Engineer: What surface does the binder cover on this target, a bacterial TIGR04076 family protein?

The target sequence is MSRRPKIKITITDRRGKMGCHRGHHVGEVFDFDEDRGKICPMAMHCAFPYIDILRYGGTIPGQEKGKAEFCCSDADTIMVFEAEIVEQ

The starting minibinder, 92 residues long, is SKQMLIDILNDIHDDIVDMGNYNLKRTEEKGKELKPENVIIDLSTIQLMITFLLQKTSIHSSMDPEVKLSEERIKKLNDLYDEQAKVIKKLQ

Modelled complex:
Amino acid sequence: MSRRPKIKITITDRRGKMGCHRGHHVGEVFDFDEDRGKICPMAMHCAFPYIDILRYGGTIPGQEKGKAEFCCSDADTIMVFEAEIVEQ
Amino acid sequence: SKQMLIDILNDIHDDIVDMGNYNLKRTEEKGKELKPENVIIDLSTIQLMITFLLQKTSIHSSMDPEVKLSEERIKKLNDLYDEQAKVIKKLQ
């Protein structure tokens, strides 16, 4: 596996009461390499441990290999993301 | 391996710098279209990421002096932090 595999990040849910301050919505899809600045910093702060695990060949306990689910740290919004390794 | 740890530090560094530069440019370009409190949250979150990385490189280098970010990379993180601090101060 490449040291920097392609990672797709998808917004899969919003569980909080308020809309996202960055204007993110369920169904948005990002390429981690090209779009990381566009993704809310509060979400990206939560994402890095998961991205590192996936990038270096690890598996998240209780989740499918090559996938990681996480949410942003905005308690009013709770936007849910799925990171997935994408074969080229 | 030692090189893998160095690669991890450099990868995180490059990712954080990319996010920081993008969000500083976004703030400048969108100007008053953005709510000050939202800009502050975004930039201060990136500052927190910078702080964690600086601590991480310091911890690694205390155990093995070769496992660290370069002086140039550390300077870039500090410059980015300071630039974000200036923007945050103007908005408060």
């Amino acid at each position: 596996m490449s040291r920097r595999p392609k990672i797709k990040i998808t917004i899969t849910d919003r569980r909080g009461k308020m809309g996202c301050h960055r204007g993110h919505h369920v169904g948005e899809v990002f390429d981690f390499d090209e779009d990381r600045g566009k993704i809310c910093p509060m979400a990206m702060h939560c994402a890095f441990p998961y991205i590192d695990i996936l990038r270096y060949g690890g598996t998240i306990p209780g989740q499918e290999k090559g996938k990681a689910e996480f949410c942003c740290s905005d308690a009013d919004t709770i936007m849910v993301f799925e990171a997935e390794i994408v074969e080229q | 391996s030692k090189q893998m740890l160095i690669d991890i530090l450099n990868d995180i560094h490059d990712d954080i710098v990319d996010m920081g530069n993008y969000n500083l440019k976004r703030t400048e370009e969108k100007g008053k279209e953005l709510k000050p409190e939202n800009v502050i949250i975004d930039l201060s979150t990136i500052q927190l990421m910078i702080t964690f990385l600086l601590q991480k490189t310091s911890i690694h280098s205390s155990m093995d002096p070769e496992v660290k970010l370069s002086e140039e990379r550390i300077k870039k993180l500090n410059d980015l932090y300071d630039e974000q601090a200036k923007v945050i101060k103007k908005l408060q």

Analyst: It covers a mostly helical patch, with target P41, M42, M44, H45 and F48 bordered by charged residues, including R4, R22, R36 and R55. The binder lays its first two helices across it. All structures and binding effects here are computed estimates that experiments would have to confirm.

Engineer: In the first round, does predicted binding rise after M19->I + I41->R in the binder?

Analyst: Yes, it is predicted to rise, and this becomes the running best. In helix 1, I19 keeps methionine's contacts with target R36, M44 and F48. In helix 2, R41 still rests against target M42 and adds a salt bridge to target D74. That charge pair plausibly helps, though neither substitution is tested alone.

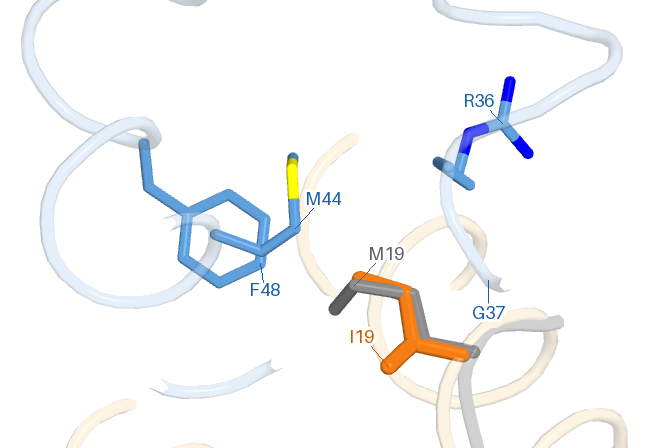
M19->I is shown with target R36, G37, M44 and F48, with the old side chain gray, the new one orange and target residues blue. These views use one predicted model apiece and draw its polar contacts as dashes; the text follows the consensus of the predictions, so the two can differ.

Engineer: Does the D11->Q + I46->L variant hold the target more tightly in the model?

Analyst: Seemingly not; its modelled grip loosens. Binder D11, in helix 1, forms a salt bridge with target R4 and a hydrogen bond with target Y56, whereas neutral glutamine merely leans on target R4 and R55. Position 46 in helix 2 meets target P41 either way, so the lost polar bonds are the likelier cause.

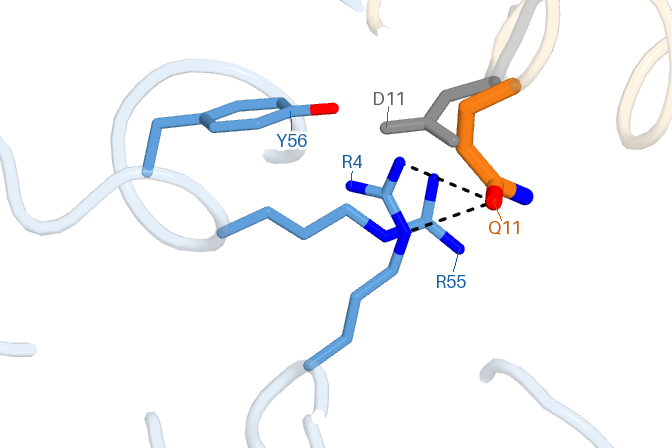
D11->Q is shown with target R4, R55 and Y56.

Engineer: With I8->V + I16->W, both in helix 1, is the binder expected to become less sticky?

Analyst: Yes, less sticky in the prediction. V8 retains the contact with target Y56. W16 reaches beyond target F48 to M44 and H45, while binder I19 loses target F48 and binder M49 loses target P41. The large ring may crowd its neighbours.

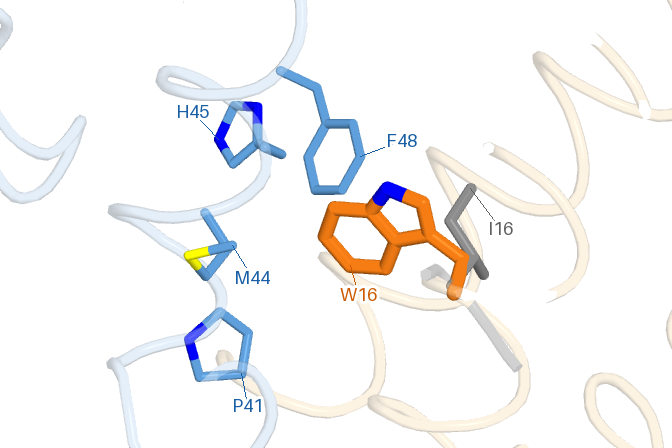
I16->W is shown with target P41, M44, H45 and F48.

Engineer: Characterise the predicted effect of F52->E on binding.

Analyst: Favourable: computed binding improves, and E52 joins the running best. In helix 2, phenylalanine lies against target H45, whereas glutamate forms a hydrogen bond with it. This suggests that a polar partner suits the histidine here.

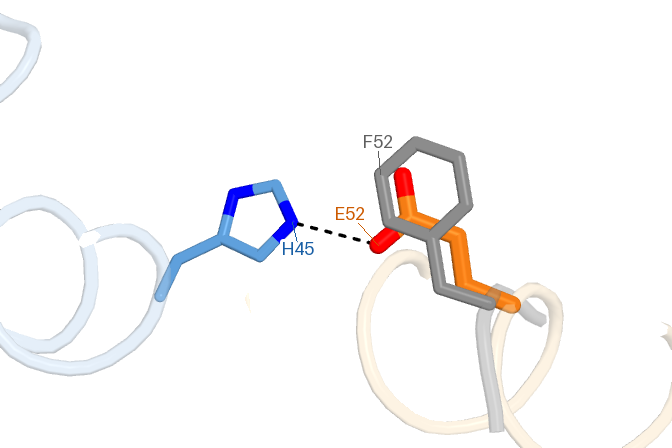
F52->E is shown with target H45.

Engineer: Determine whether predicted binding rises after Y22->F + R41->P.

Analyst: No, it is predicted to fall sharply. Without its hydroxyl, residue 22 in helix 1 keeps target G37 but loses K38. Proline at binder position 41 gives up target H21 and the D74 salt bridge, and only grazes target M42. It may also distort helix 2.

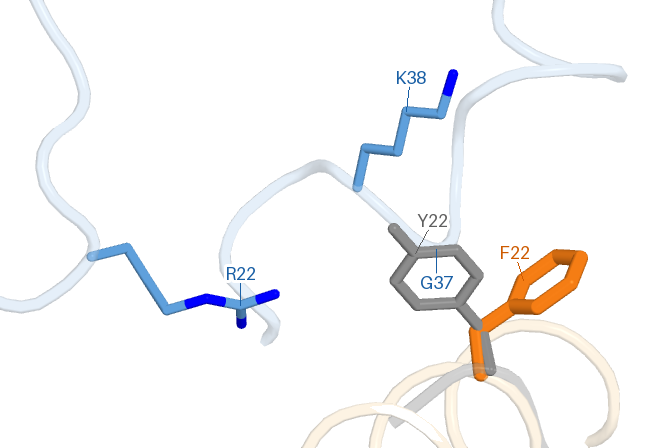
Y22->F is shown with target R22, G37 and K38.

Engineer: Is the Y22->Q + R26->Q variant modelled to hold on more tightly?

Analyst: Seemingly not; its modelled grip loosens greatly. Both helix 1 glutamines hydrogen-bond to the backbone of target G37, while binder N23 loses its own bond there. Tyrosine's contact with target K38 goes, as does arginine's with target R22. These losses may outweigh any relief from separating two positive charges.

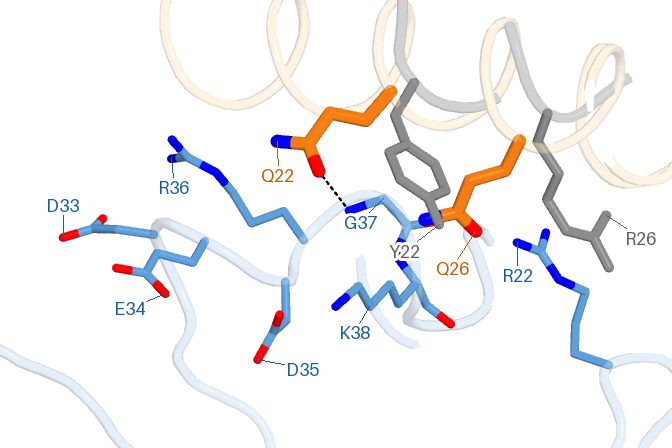
Y22->Q + R26->Q is shown with target residues including R22, R36, G37 and K38.

Engineer: With M49->Q + E52->V, is the binder predicted to become less sticky?

Analyst: Yes, far less sticky by prediction. M49 in helix 2 nestles among target P41, M44, H45 and F48; glutamine retains only H45, adding a hydrogen bond to it. Valine loses glutamate's bond to that histidine and finds no lasting partner. Lost hydrophobic packing and the missing glutamate could both contribute.

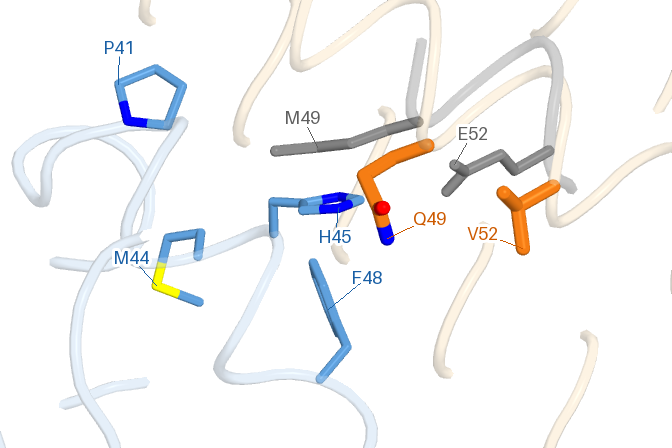
M49->Q + E52->V is shown with target P41, M44, H45 and F48.

Engineer: Characterise the computed effect of D79->E.

Analyst: Neutral: predicted binding is essentially unaltered, and the running best keeps D79. This position lies in helix 3, where neither acid makes a sustained contact with the target.

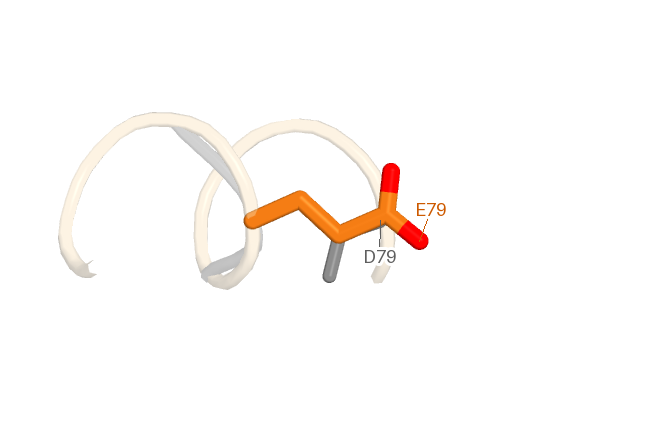
D79->E is shown with no target residue near enough to draw.

Engineer: Does computed binding rise after R41->Y + M49->F?

Analyst: No, computed binding falls steeply. Tyrosine preserves the contacts with target H21 and M42 but cannot form the salt bridge to D74. F49 meets the same target residues as methionine, although binder T45 loses target H45. The missing charge, the rigid ring at 49, or both may be responsible.

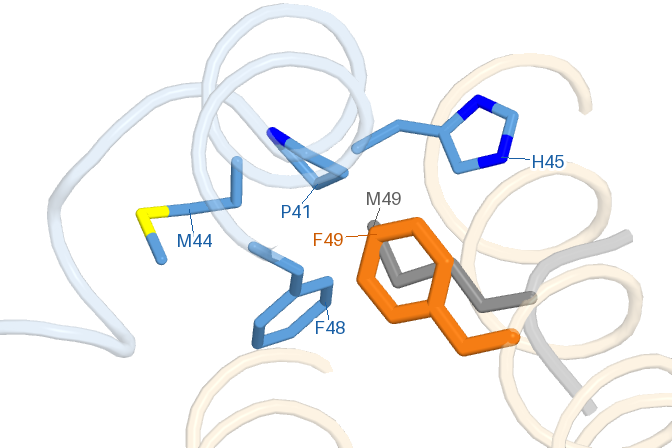
M49->F is shown with target P41, M44, H45 and F48.

Engineer: Should the N38->H + M49->W variant hold on more tightly, going by the model?

Analyst: Seemingly not; its predicted grip is much looser. Residue 38 in helix 2 touches target H21 either way. W49 keeps only target F48, losing P41, M44 and H45, and binder I16, N23 and D42 also shed contacts. Tryptophan may be too bulky to let the helices settle as before.

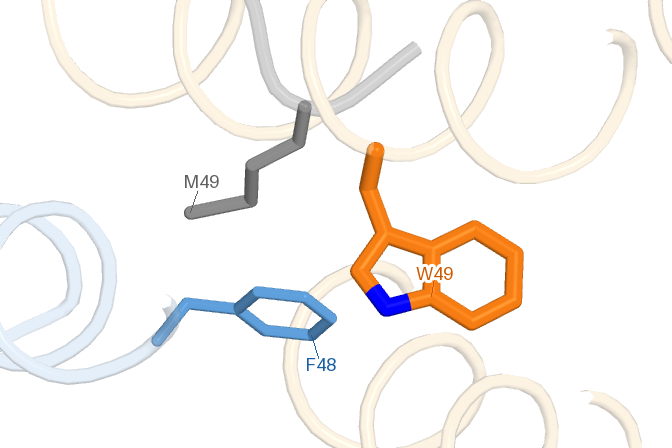
M49->W is shown with target F48, with the old binder overlaid on the new pose.

Engineer: With D11->T + D18->M in helix 1, is the binder expected to become less sticky?

Analyst: Yes, it is expected to be less sticky. T11 hydrogen-bonds to target R4, but forfeits aspartate's salt bridges to target R3 and R4 and its bond to Y56. M18 still lies against target R36, without the salt bridge. Both substitutions remove acids facing arginines, a likely cost.

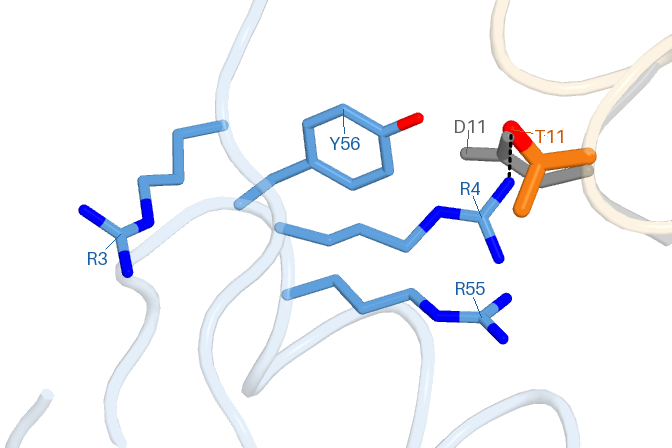
D11->T is shown with target R3, R4, R55 and Y56.

Engineer: Characterise the predicted effect of D14->K + N38->Q.

Analyst: Unfavourable: predicted binding suffers. D14 in helix 1 only brushes target R4, while lysine puts a positive charge near target R36. Q38 maintains the contact with target H21. Repulsion may contribute, alongside binder D11 losing its bridge to target R3 and binder R41 losing target M42.

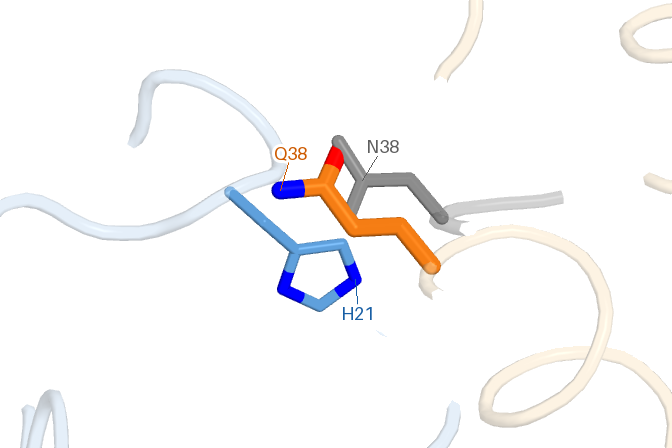
N38->Q is shown with target H21.

Engineer: Determine whether modelled binding rises after I12->R.

Analyst: Yes, modelled binding rises, and R12 enters the running best. In helix 1, isoleucine scarcely reaches target D52; arginine forms a salt bridge with it and lies against target F48. These gains apparently outweigh the nearby positive charge of target R55 and binder D15's lost contact with F48.

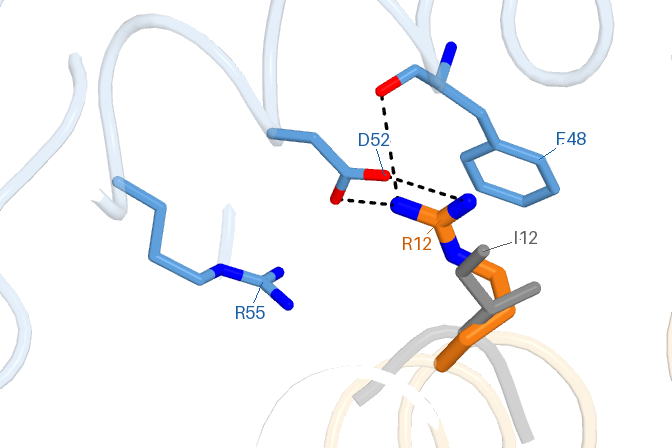
I12->R is shown with target F48, D52 and R55.

Engineer: Does the R26->Y variant hold on more tightly in the model?

Analyst: Seemingly not; its modelled grip stays similar, so R26 remains. Tyrosine rests against target R22 as arginine does, without the like charge. That repulsion therefore seems to cost little.

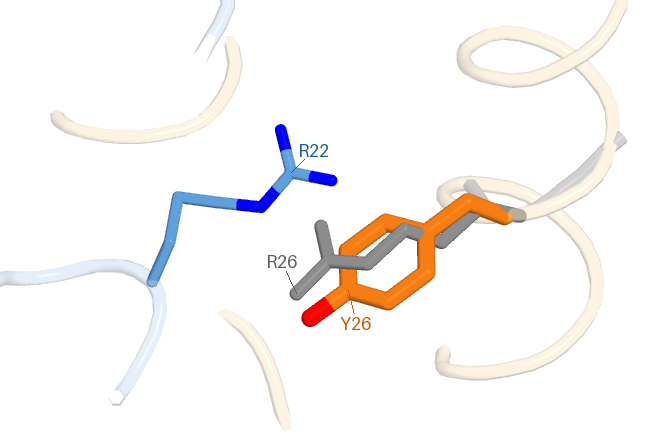
R26->Y is shown with target R22.

Engineer: With D14->A + I46->Y, is the binder predicted to become less sticky?

Analyst: Yes, less sticky in the prediction. Binder residue 14 only skims target R36 before and after. I46 sits against target P41, whereas tyrosine has no consistent target contact, making it the likelier source of the decline.

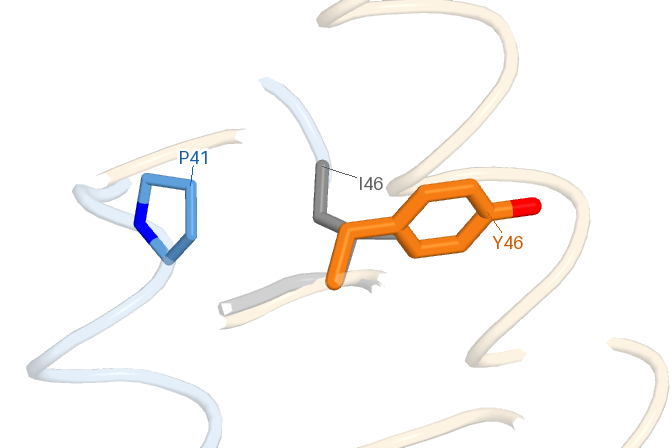
I46->Y is shown with target P41.

Engineer: Characterise the computed effect of T45->I.

Analyst: Neutral: computed binding is about the same, and T45 stays. Both branched side chains reach from helix 2 to target P41, M42 and H45, so the hydroxyl appears dispensable. Binder D11 gains a salt bridge to target R55 without evident benefit.

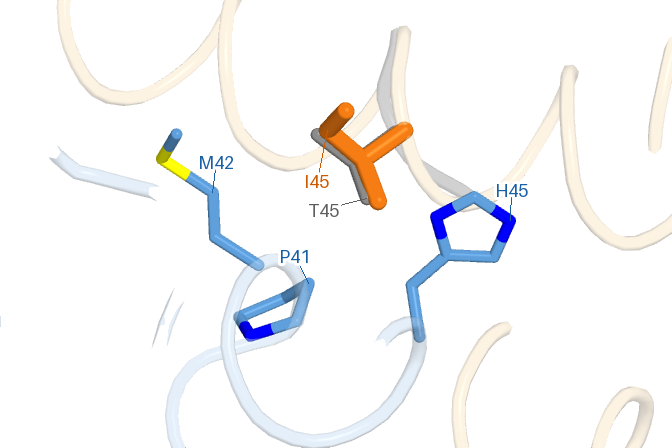
T45->I is shown with target P41, M42 and H45.

Engineer: Which design ranks highest across the rounds?

Analyst: The one carrying I12->R + M19->I + I41->R + F52->E. It is predicted to bind far better than the start, with a confidently modelled interface.

Its sequence is SKQMLIDILNDRHDDIVDIGNYNLKRTEEKGKELKPENVIRDLSTIQLMITELLQKTSIHSSMDPEVKLSEERIKKLNDLYDEQAKVIKKLQ

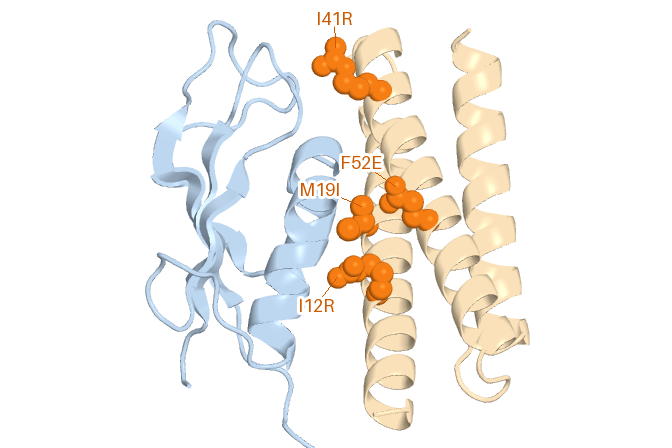
The whole final complex is shown with the target pale blue, the binder pale orange and side chains that differ from the start as orange spheres.

Engineer: What does this target want from a binder?

Analyst: The predictions favour a hydrophobic centre of moderately sized side chains: binder I16, I19, I46 and M49, together covering target P41, M44, H45 and F48. Around it they favour complementary charges, with binder D11, D15, D18 and D42 facing the target's arginines, and binder R12 and R41 reaching target D52 and D74. Binder E52 supplies a hydrogen bond to target H45, and binder Y22 covers target G37 and K38. Only the gains from R12 and E52 are isolated; the other preferences rest on paired substitutions or contacts alone.

Binder positions 26, 45 and 79 tolerate the replacements tried. The predictions disfavour variants with aromatic rings at 16, 46 or 49, glutamine at 49, neutral residues at 11, 18 or 41, lysine at 14, or the loss of tyrosine at 22.